Student: The target is endoribonuclease YbeY from unclassified Candidatus Dependentiae.

Target sequence: MIFIKNSQKKIKIDINKIEQKLQKLLNFLKMKDFDVSLWFTTDTTIRKFNKKYRKKDKATDILSFPYHVHLKPGQKIEIKTEEDNNLGDIIISLKFVKKHSELDGVDFNLYINILLVHGIAHLLGYDHETDSDFKVMQKFEKSLLSEICGKN

Starting nanobody, numbered sequentially: QVQLVESGGGSVQAGGSLRLSCAASGSGSRIDGYGWFRQAPGKEREGVAALNTYYDLTYYADSVKGRFTVSLDNAKNTVYLQMNSLKPEDTALYYCAADTGLSLGMSLPEDYEYWGQGTQVTVSA

All structures and changes in binding here are predictions, not measurements.

What does Tyr54Arg/Glu113Asp do to the binder?

Tutor: The predicted effect is positive, and this design becomes the parent sequence. In CDR2, binder Tyr54 lies against target Phe134, Met137, Gln138 and Glu141. Arginine keeps the Phe134 contact and a backbone hydrogen bond to Gln138, and adds a bond to target His128. In CDR3, the shorter Asp113 loses a salt bridge to target Lys56. Arginine seems the likelier contributor, but neither mutation is tested alone.

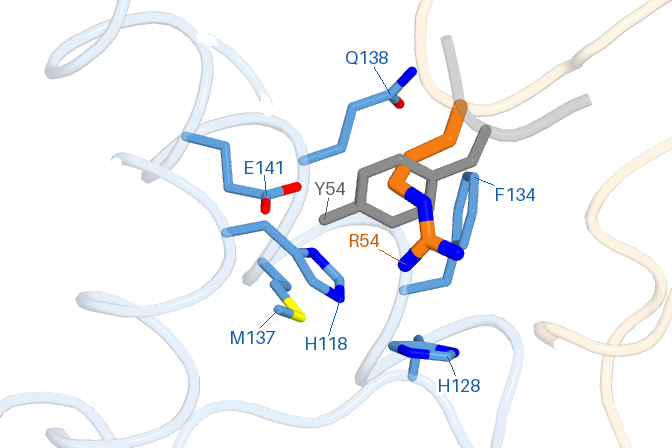
Tyr54Arg, with the old side chain gray, the new one orange, and target residues including His128, Phe134 and Gln138 blue. Only one of the repeated predictions is pictured each time, with dashes for its possible hydrogen bonds; the discussion ignores those that don't recur across predictions.

Student: What about Tyr55His/Leu102Asn/Gly105Tyr?

Tutor: The predicted effect is strongly negative. No reliable complex emerges, so the new contacts are unknown. Binder Gly105 sits near target His100, Asp104 and Tyr111, where a ring may not fit, though the other mutations could also matter.

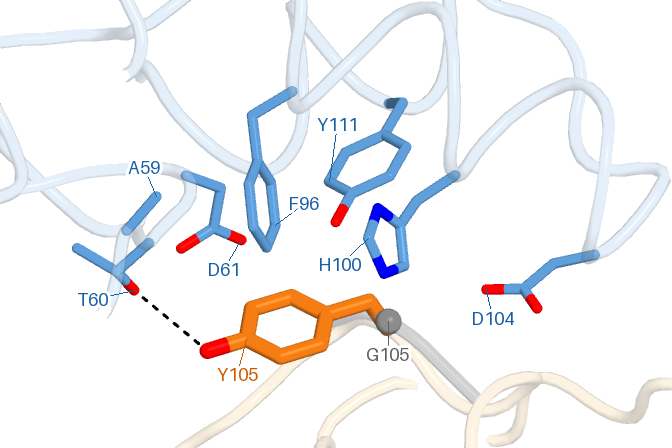
Gly105Tyr near target Phe96, His100, Asp104 and Tyr111.

Student: How does Arg54Tyr/Tyr55Gly fare?

Tutor: It is predicted to be about neutral, so the parent stays. Binder Tyr55 hydrogen-bonds to target His118 and Glu141, which glycine cannot reach. The restored Tyr54 now contacts both, perhaps compensating.

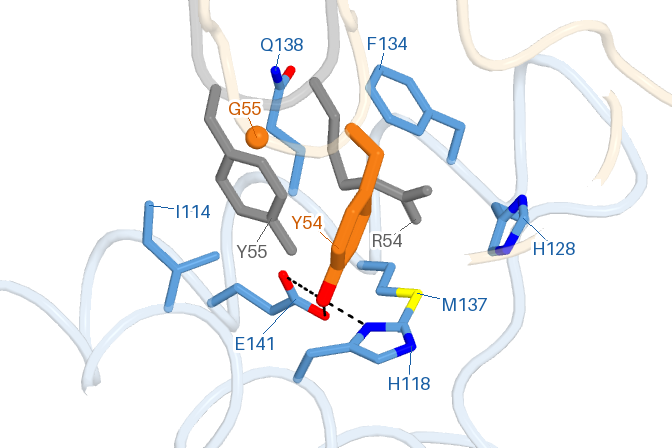
Arg54Tyr/Tyr55Gly with target Ile114, His118, Phe134 and Glu141.

Student: And Tyr59Trp/Leu108Ile?

Tutor: That has a large negative predicted effect. Both new side chains keep the old partners: target Asp104 for binder position 59, and target His100 and Leu103 for 108. Elsewhere, binder Arg54 loses its hydrogen bonds to target His128 and Gln138. The local contacts don't explain the drop.

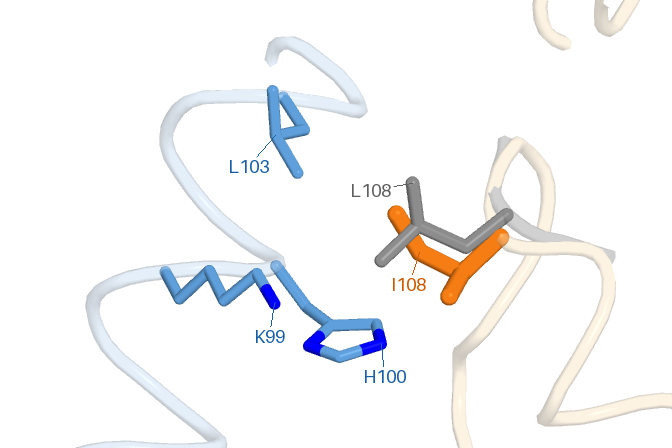
Leu108Ile beside target Lys99, His100 and Leu103.

Student: What happens with Leu104Asn/Leu108Ser?

Tutor: The prediction is strongly negative, with no dependable placement of the binder. In the parent's CDR3, Leu104 rests on target Tyr111 and Ile114, and Leu108 on target His100 and Leu103. Polar replacements probably sacrifice hydrophobic packing against these helical residues.

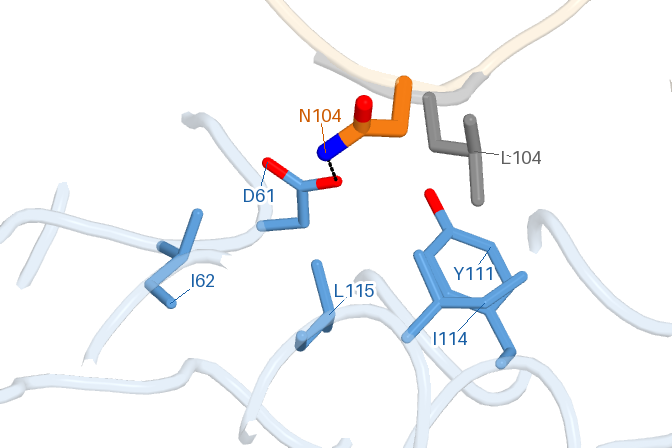
Leu104Asn with target Asp61, Tyr111 and Ile114.

Student: What comes of Arg30Ile/Tyr59Arg?

Tutor: A strongly negative effect is predicted. In CDR1, Ile30 touches target Glu129, Thr130, Asp131 and Phe134, but cannot keep arginine's salt bridge to Asp131. Binder Arg59 gains one to target Asp104, while binder Leu102 and Ser103 lose contacts. A greasy side chain may suit that acidic patch poorly, and a new salt bridge evidently guarantees nothing.

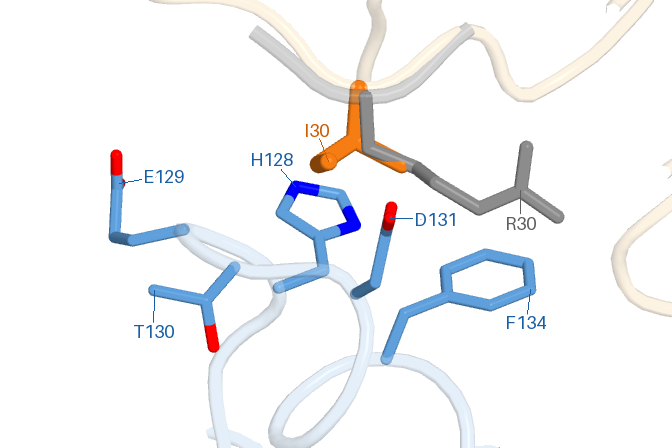
Arg30Ile near target Glu129, Thr130, Asp131 and Phe134.

Student: How about Asp32Tyr/Ser107Lys?

Tutor: Its predicted effect is sharply negative, and the binding geometry is uncertain. Binder Asp32 only grazes target His128 and Phe134, whereas binder Ser107 bonds to target Asp104 through both backbone and side chain. Lysine offers a complementary charge but may be too long for that arrangement; the added tyrosine could also interfere.

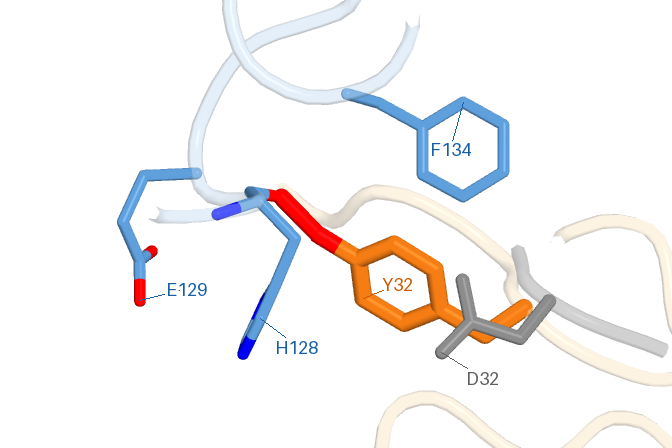
Asp32Tyr beside target His128, Glu129 and Phe134.

Student: What does Ser29Gln/Thr53Ser/Ser103Arg do?

Tutor: Here the predicted effect is negative. Contacts at binder positions 29 and 53 are unchanged. Binder Ser103 sits against target Phe96, but arginine instead meets target Thr60 and approaches Lys58, where like charges may repel. Neighboring binder Leu102 also loses its hold on target Lys56 and Thr60.

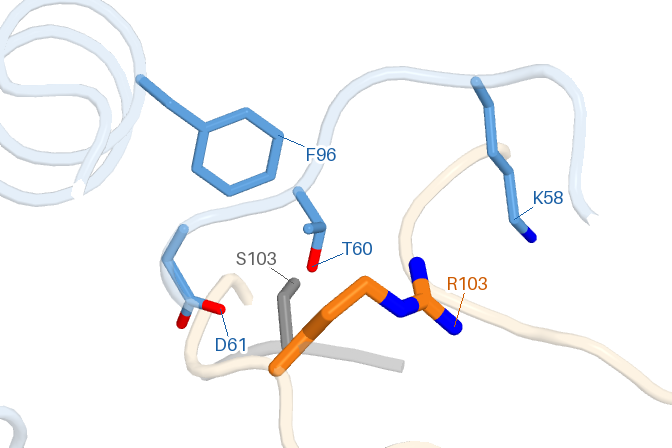
Ser103Arg with target Lys58, Thr60 and Phe96.

Student: And Leu104Ile/Leu108Phe?

Tutor: This pair is strongly negative in the prediction. Binder Ile104 retains target Asp61, Tyr111 and Ile114 as partners, and binder Phe108 adds target Lys99 to His100 and Leu103. These contacts don't account for the result, although side-chain shape may matter beyond hydrophobicity.

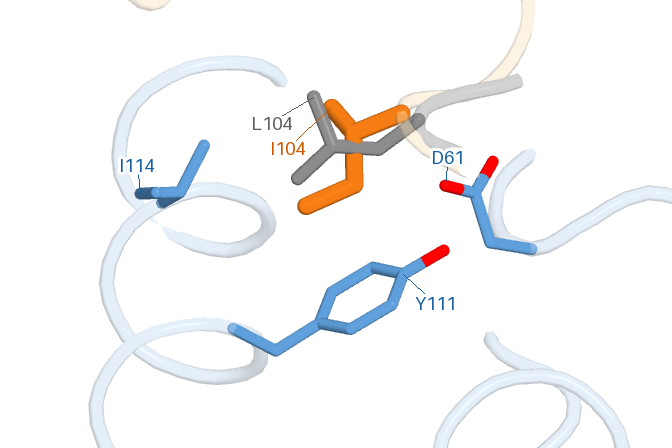
Leu104Ile near target Asp61, Tyr111 and Ile114.

Student: What follows from Tyr59Gly/Thr100Asp/Leu104Gly?

Tutor: The computed effect is large and negative. The glycines remove binder Tyr59's packing against target Asp104 and binder Leu104's against target Tyr111 and Ile114. Binder Arg54 loses contacts too. A new salt bridge from binder Asp100 to target Lys56 apparently cannot compensate.

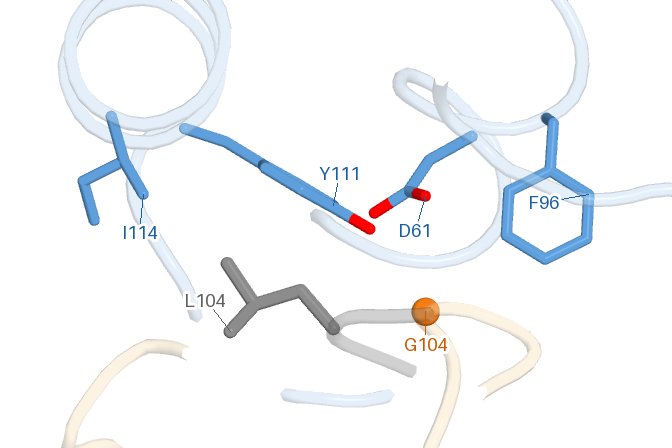
Leu104Gly with target Asp61, Phe96, Tyr111 and Ile114.

Student: How does Tyr55Glu/Met106Lys/Glu110Asp compare with the parent?

Tutor: Its predicted effect is strongly negative. Binder Glu55 loses tyrosine's hydrogen bonds and puts a negative charge beside target Glu141, a plausible penalty. Binder Lys106 keeps the backbone bond to target Asp104 but loses methionine's packing, while binder Asp110 preserves the backbone bond to target Lys58.

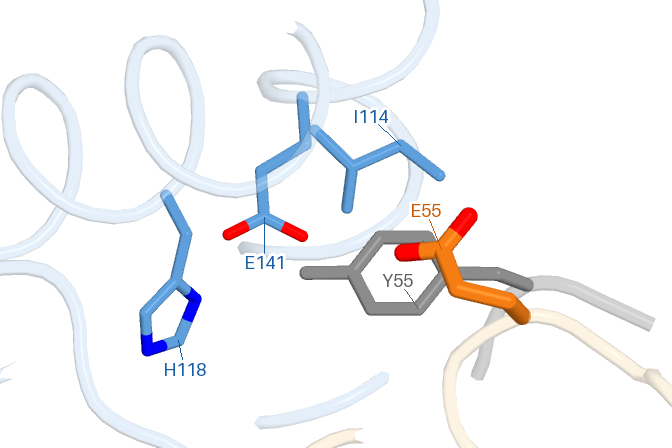
Tyr55Glu beside target Ile114, His118 and Glu141.

Student: What about Gly101Asp/Leu102Asp?

Tutor: Essentially no change is predicted, and the parent is kept. Binder Asp101 forms salt bridges with the target's Arg54, Lys56 and Lys58. Binder position 102 switches from target Lys56 and Thr60 to hydrogen bonds with His118, His122 and His128. The cost of stripping water from the carboxylates, plus packing lost elsewhere, may cancel these gains.

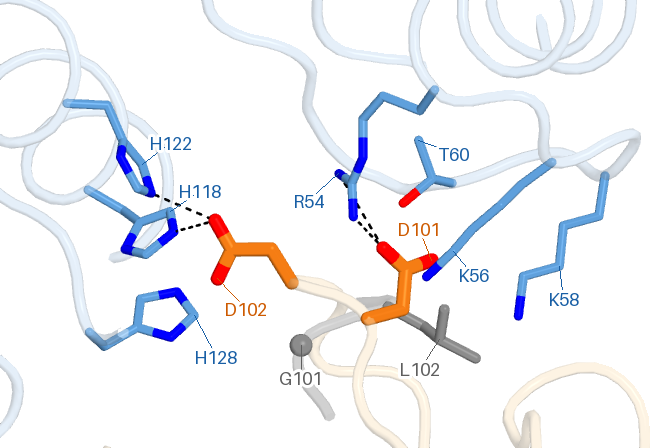
Gly101Asp/Leu102Asp with target Arg54, Lys56, Lys58, His118, His122 and His128.

Student: What is the effect of Thr53Leu/Tyr55Arg?

Tutor: Strongly negative, by prediction. Binder Leu53 keeps the backbone bond to target Gln138. Binder Arg55 still touches target Ile114, but loses the bonds to His118 and Glu141 and forms no salt bridge. A long, charged side chain without a partner may be costly here.

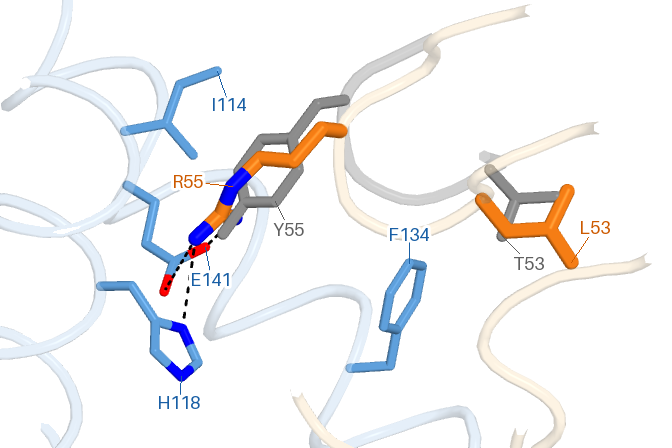
Thr53Leu/Tyr55Arg near target Ile114, His118, Phe134 and Glu141.

Student: And Thr53Gly/Gly105Lys?

Tutor: The predicted effect is heavily negative, with no trustworthy structure to inspect. Binder Lys105 might crowd target His100, Asp104 and Tyr111, which glycine only brushes. Gly53 might also loosen CDR2 where its backbone bonds to target Gln138.

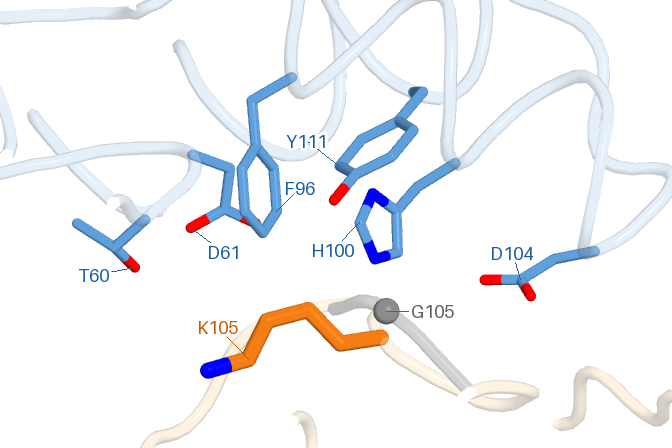
Gly105Lys with target Phe96, His100, Asp104 and Tyr111.

Student: How does Arg30Ser/Thr53Ile/Tyr55Ala fare?

Tutor: It has a positive predicted effect and becomes the parent sequence. Binder Ser30 trades arginine's salt bridge for hydrogen bonds to the target backbone at His128, Thr130 and Asp131, and to the Asp131 side chain. Binder Ile53 adds packing against target Phe134, and binder Ala55 keeps contact with target Ile114 while giving up tyrosine's bonds.

Binder Arg54 loses its bonds to target His128 and Gln138, and now lies against His118, Phe134 and Met137, with a salt bridge to Glu141. Smaller residues at 30 and 55 may let the binder's loops settle closer, but no single mutation can take the credit.

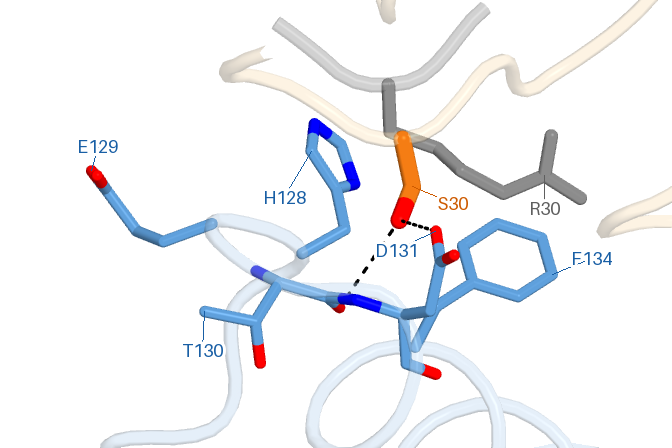
Arg30Ser beside target His128, Thr130, Asp131 and Phe134.

Student: What does Ser30Asn/Arg54Lys/Leu104Thr do to this parent?

Tutor: A large negative effect is predicted. Binder Asn30 bonds to the target backbone at His128 and Thr130 but loses Asp131. Binder Lys54 lacks arginine's packing and its salt bridge to target Glu141. Binder Thr104 still meets target Asp61, Tyr111 and Leu115, but no longer Ile114. Any of these losses could contribute.

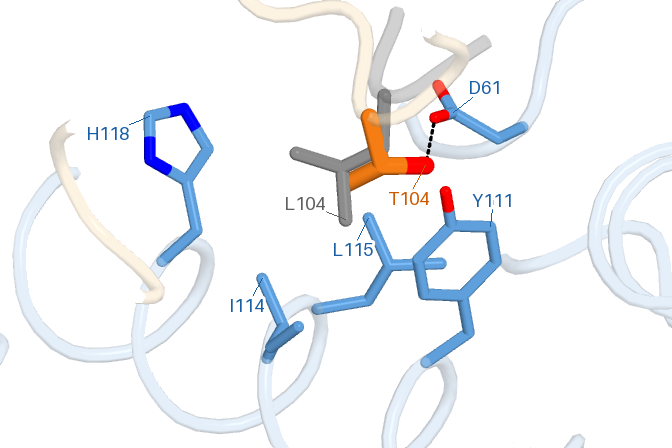
Leu104Thr with target Asp61, Tyr111, Ile114 and Leu115.

Student: What happens with Ser29Gly/Gly105Asn?

Tutor: The modelled effect is strongly negative. Binder position 29 has little contact to lose. Binder Asn105 gains packing against target His100, yet binder Ser30 loses a bond to target Asp131, and binder Leu102 leaves target Lys56 and Thr60. Added bulk at 105 may displace CDR3, or Gly29 may loosen CDR1.

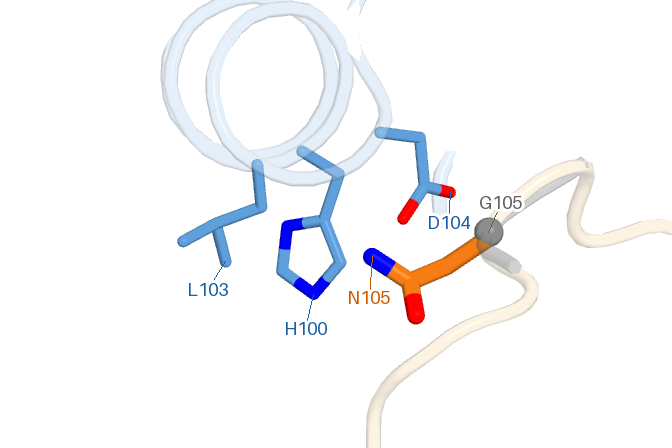
Gly105Asn near target His100, Leu103 and Asp104.

Student: And Gly105Phe/Ser107His?

Tutor: The predicted effect is strongly negative, and no convincing complex results. Both mutations put rings in place of small binder residues near target Asp104, plausibly crowding that helix and disrupting serine's hydrogen bonds to it.

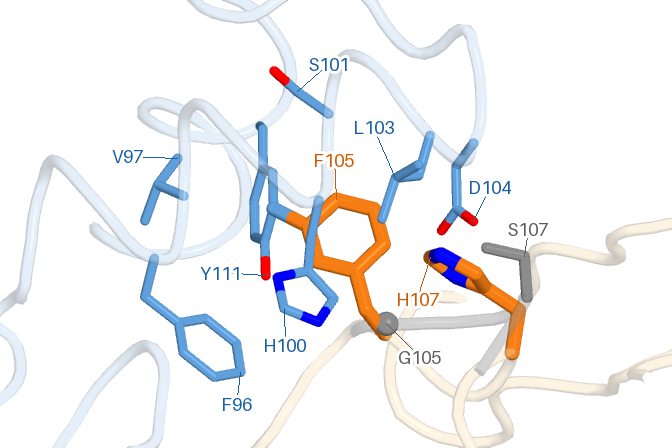
Gly105Phe/Ser107His with target His100, Leu103, Asp104 and Tyr111.

Student: Which design is best overall?

Tutor: The one carrying Arg30Ser/Thr53Ile/Tyr54Arg/Tyr55Ala/Glu113Asp. Relative to the start, its predicted effect is strongly positive, and its interface is modelled with confidence.

Final sequence: QVQLVESGGGSVQAGGSLRLSCAASGSGSSIDGYGWFRQAPGKEREGVAALNIRADLTYYADSVKGRFTVSLDNAKNTVYLQMNSLKPEDTALYYCAADTGLSLGMSLPEDYDYWGQGTQVTVSA

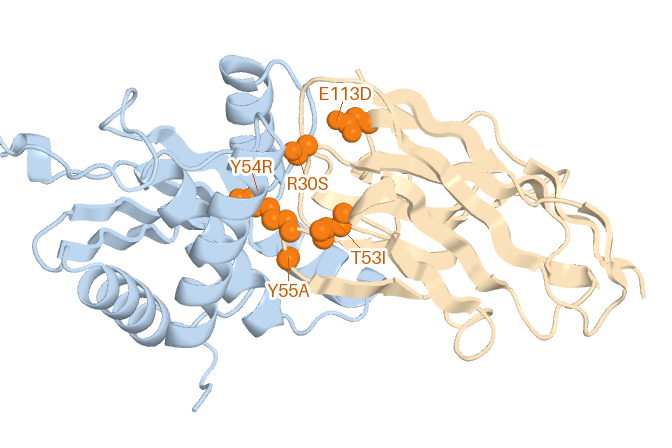
The whole final complex, with the target pale blue, the binder pale orange, and side chains that differ from the start as orange spheres.

Student: What does this target want from a binder?

Tutor: Mutations come in groups here, so preferences at single positions are inferences. In CDR1, the predictions favor a small hydrogen-bonding Ser30 against the target stretch from His128 to Asp131. In CDR2, they favor hydrophobic Ile53 on target Phe134, a long Arg54 that packs there and pairs with target Glu141, and a small Ala55 against target Ile114.

In CDR3, they favor keeping Leu104 against target Tyr111, Ile114 and Leu115, and Leu108 against target His100 and Leu103. Binder Gly105 is best left without a side chain, with binder Tyr59, Met106 and Ser107 retained around target Asp104.

Designs are predicted to suffer when they replace either of those leucines, even conservatively, enlarge binder position 105 or 107, put a charge at 55, or bring a positive charge near target Lys58. Extra salt bridges do not appear to make up for lost fit.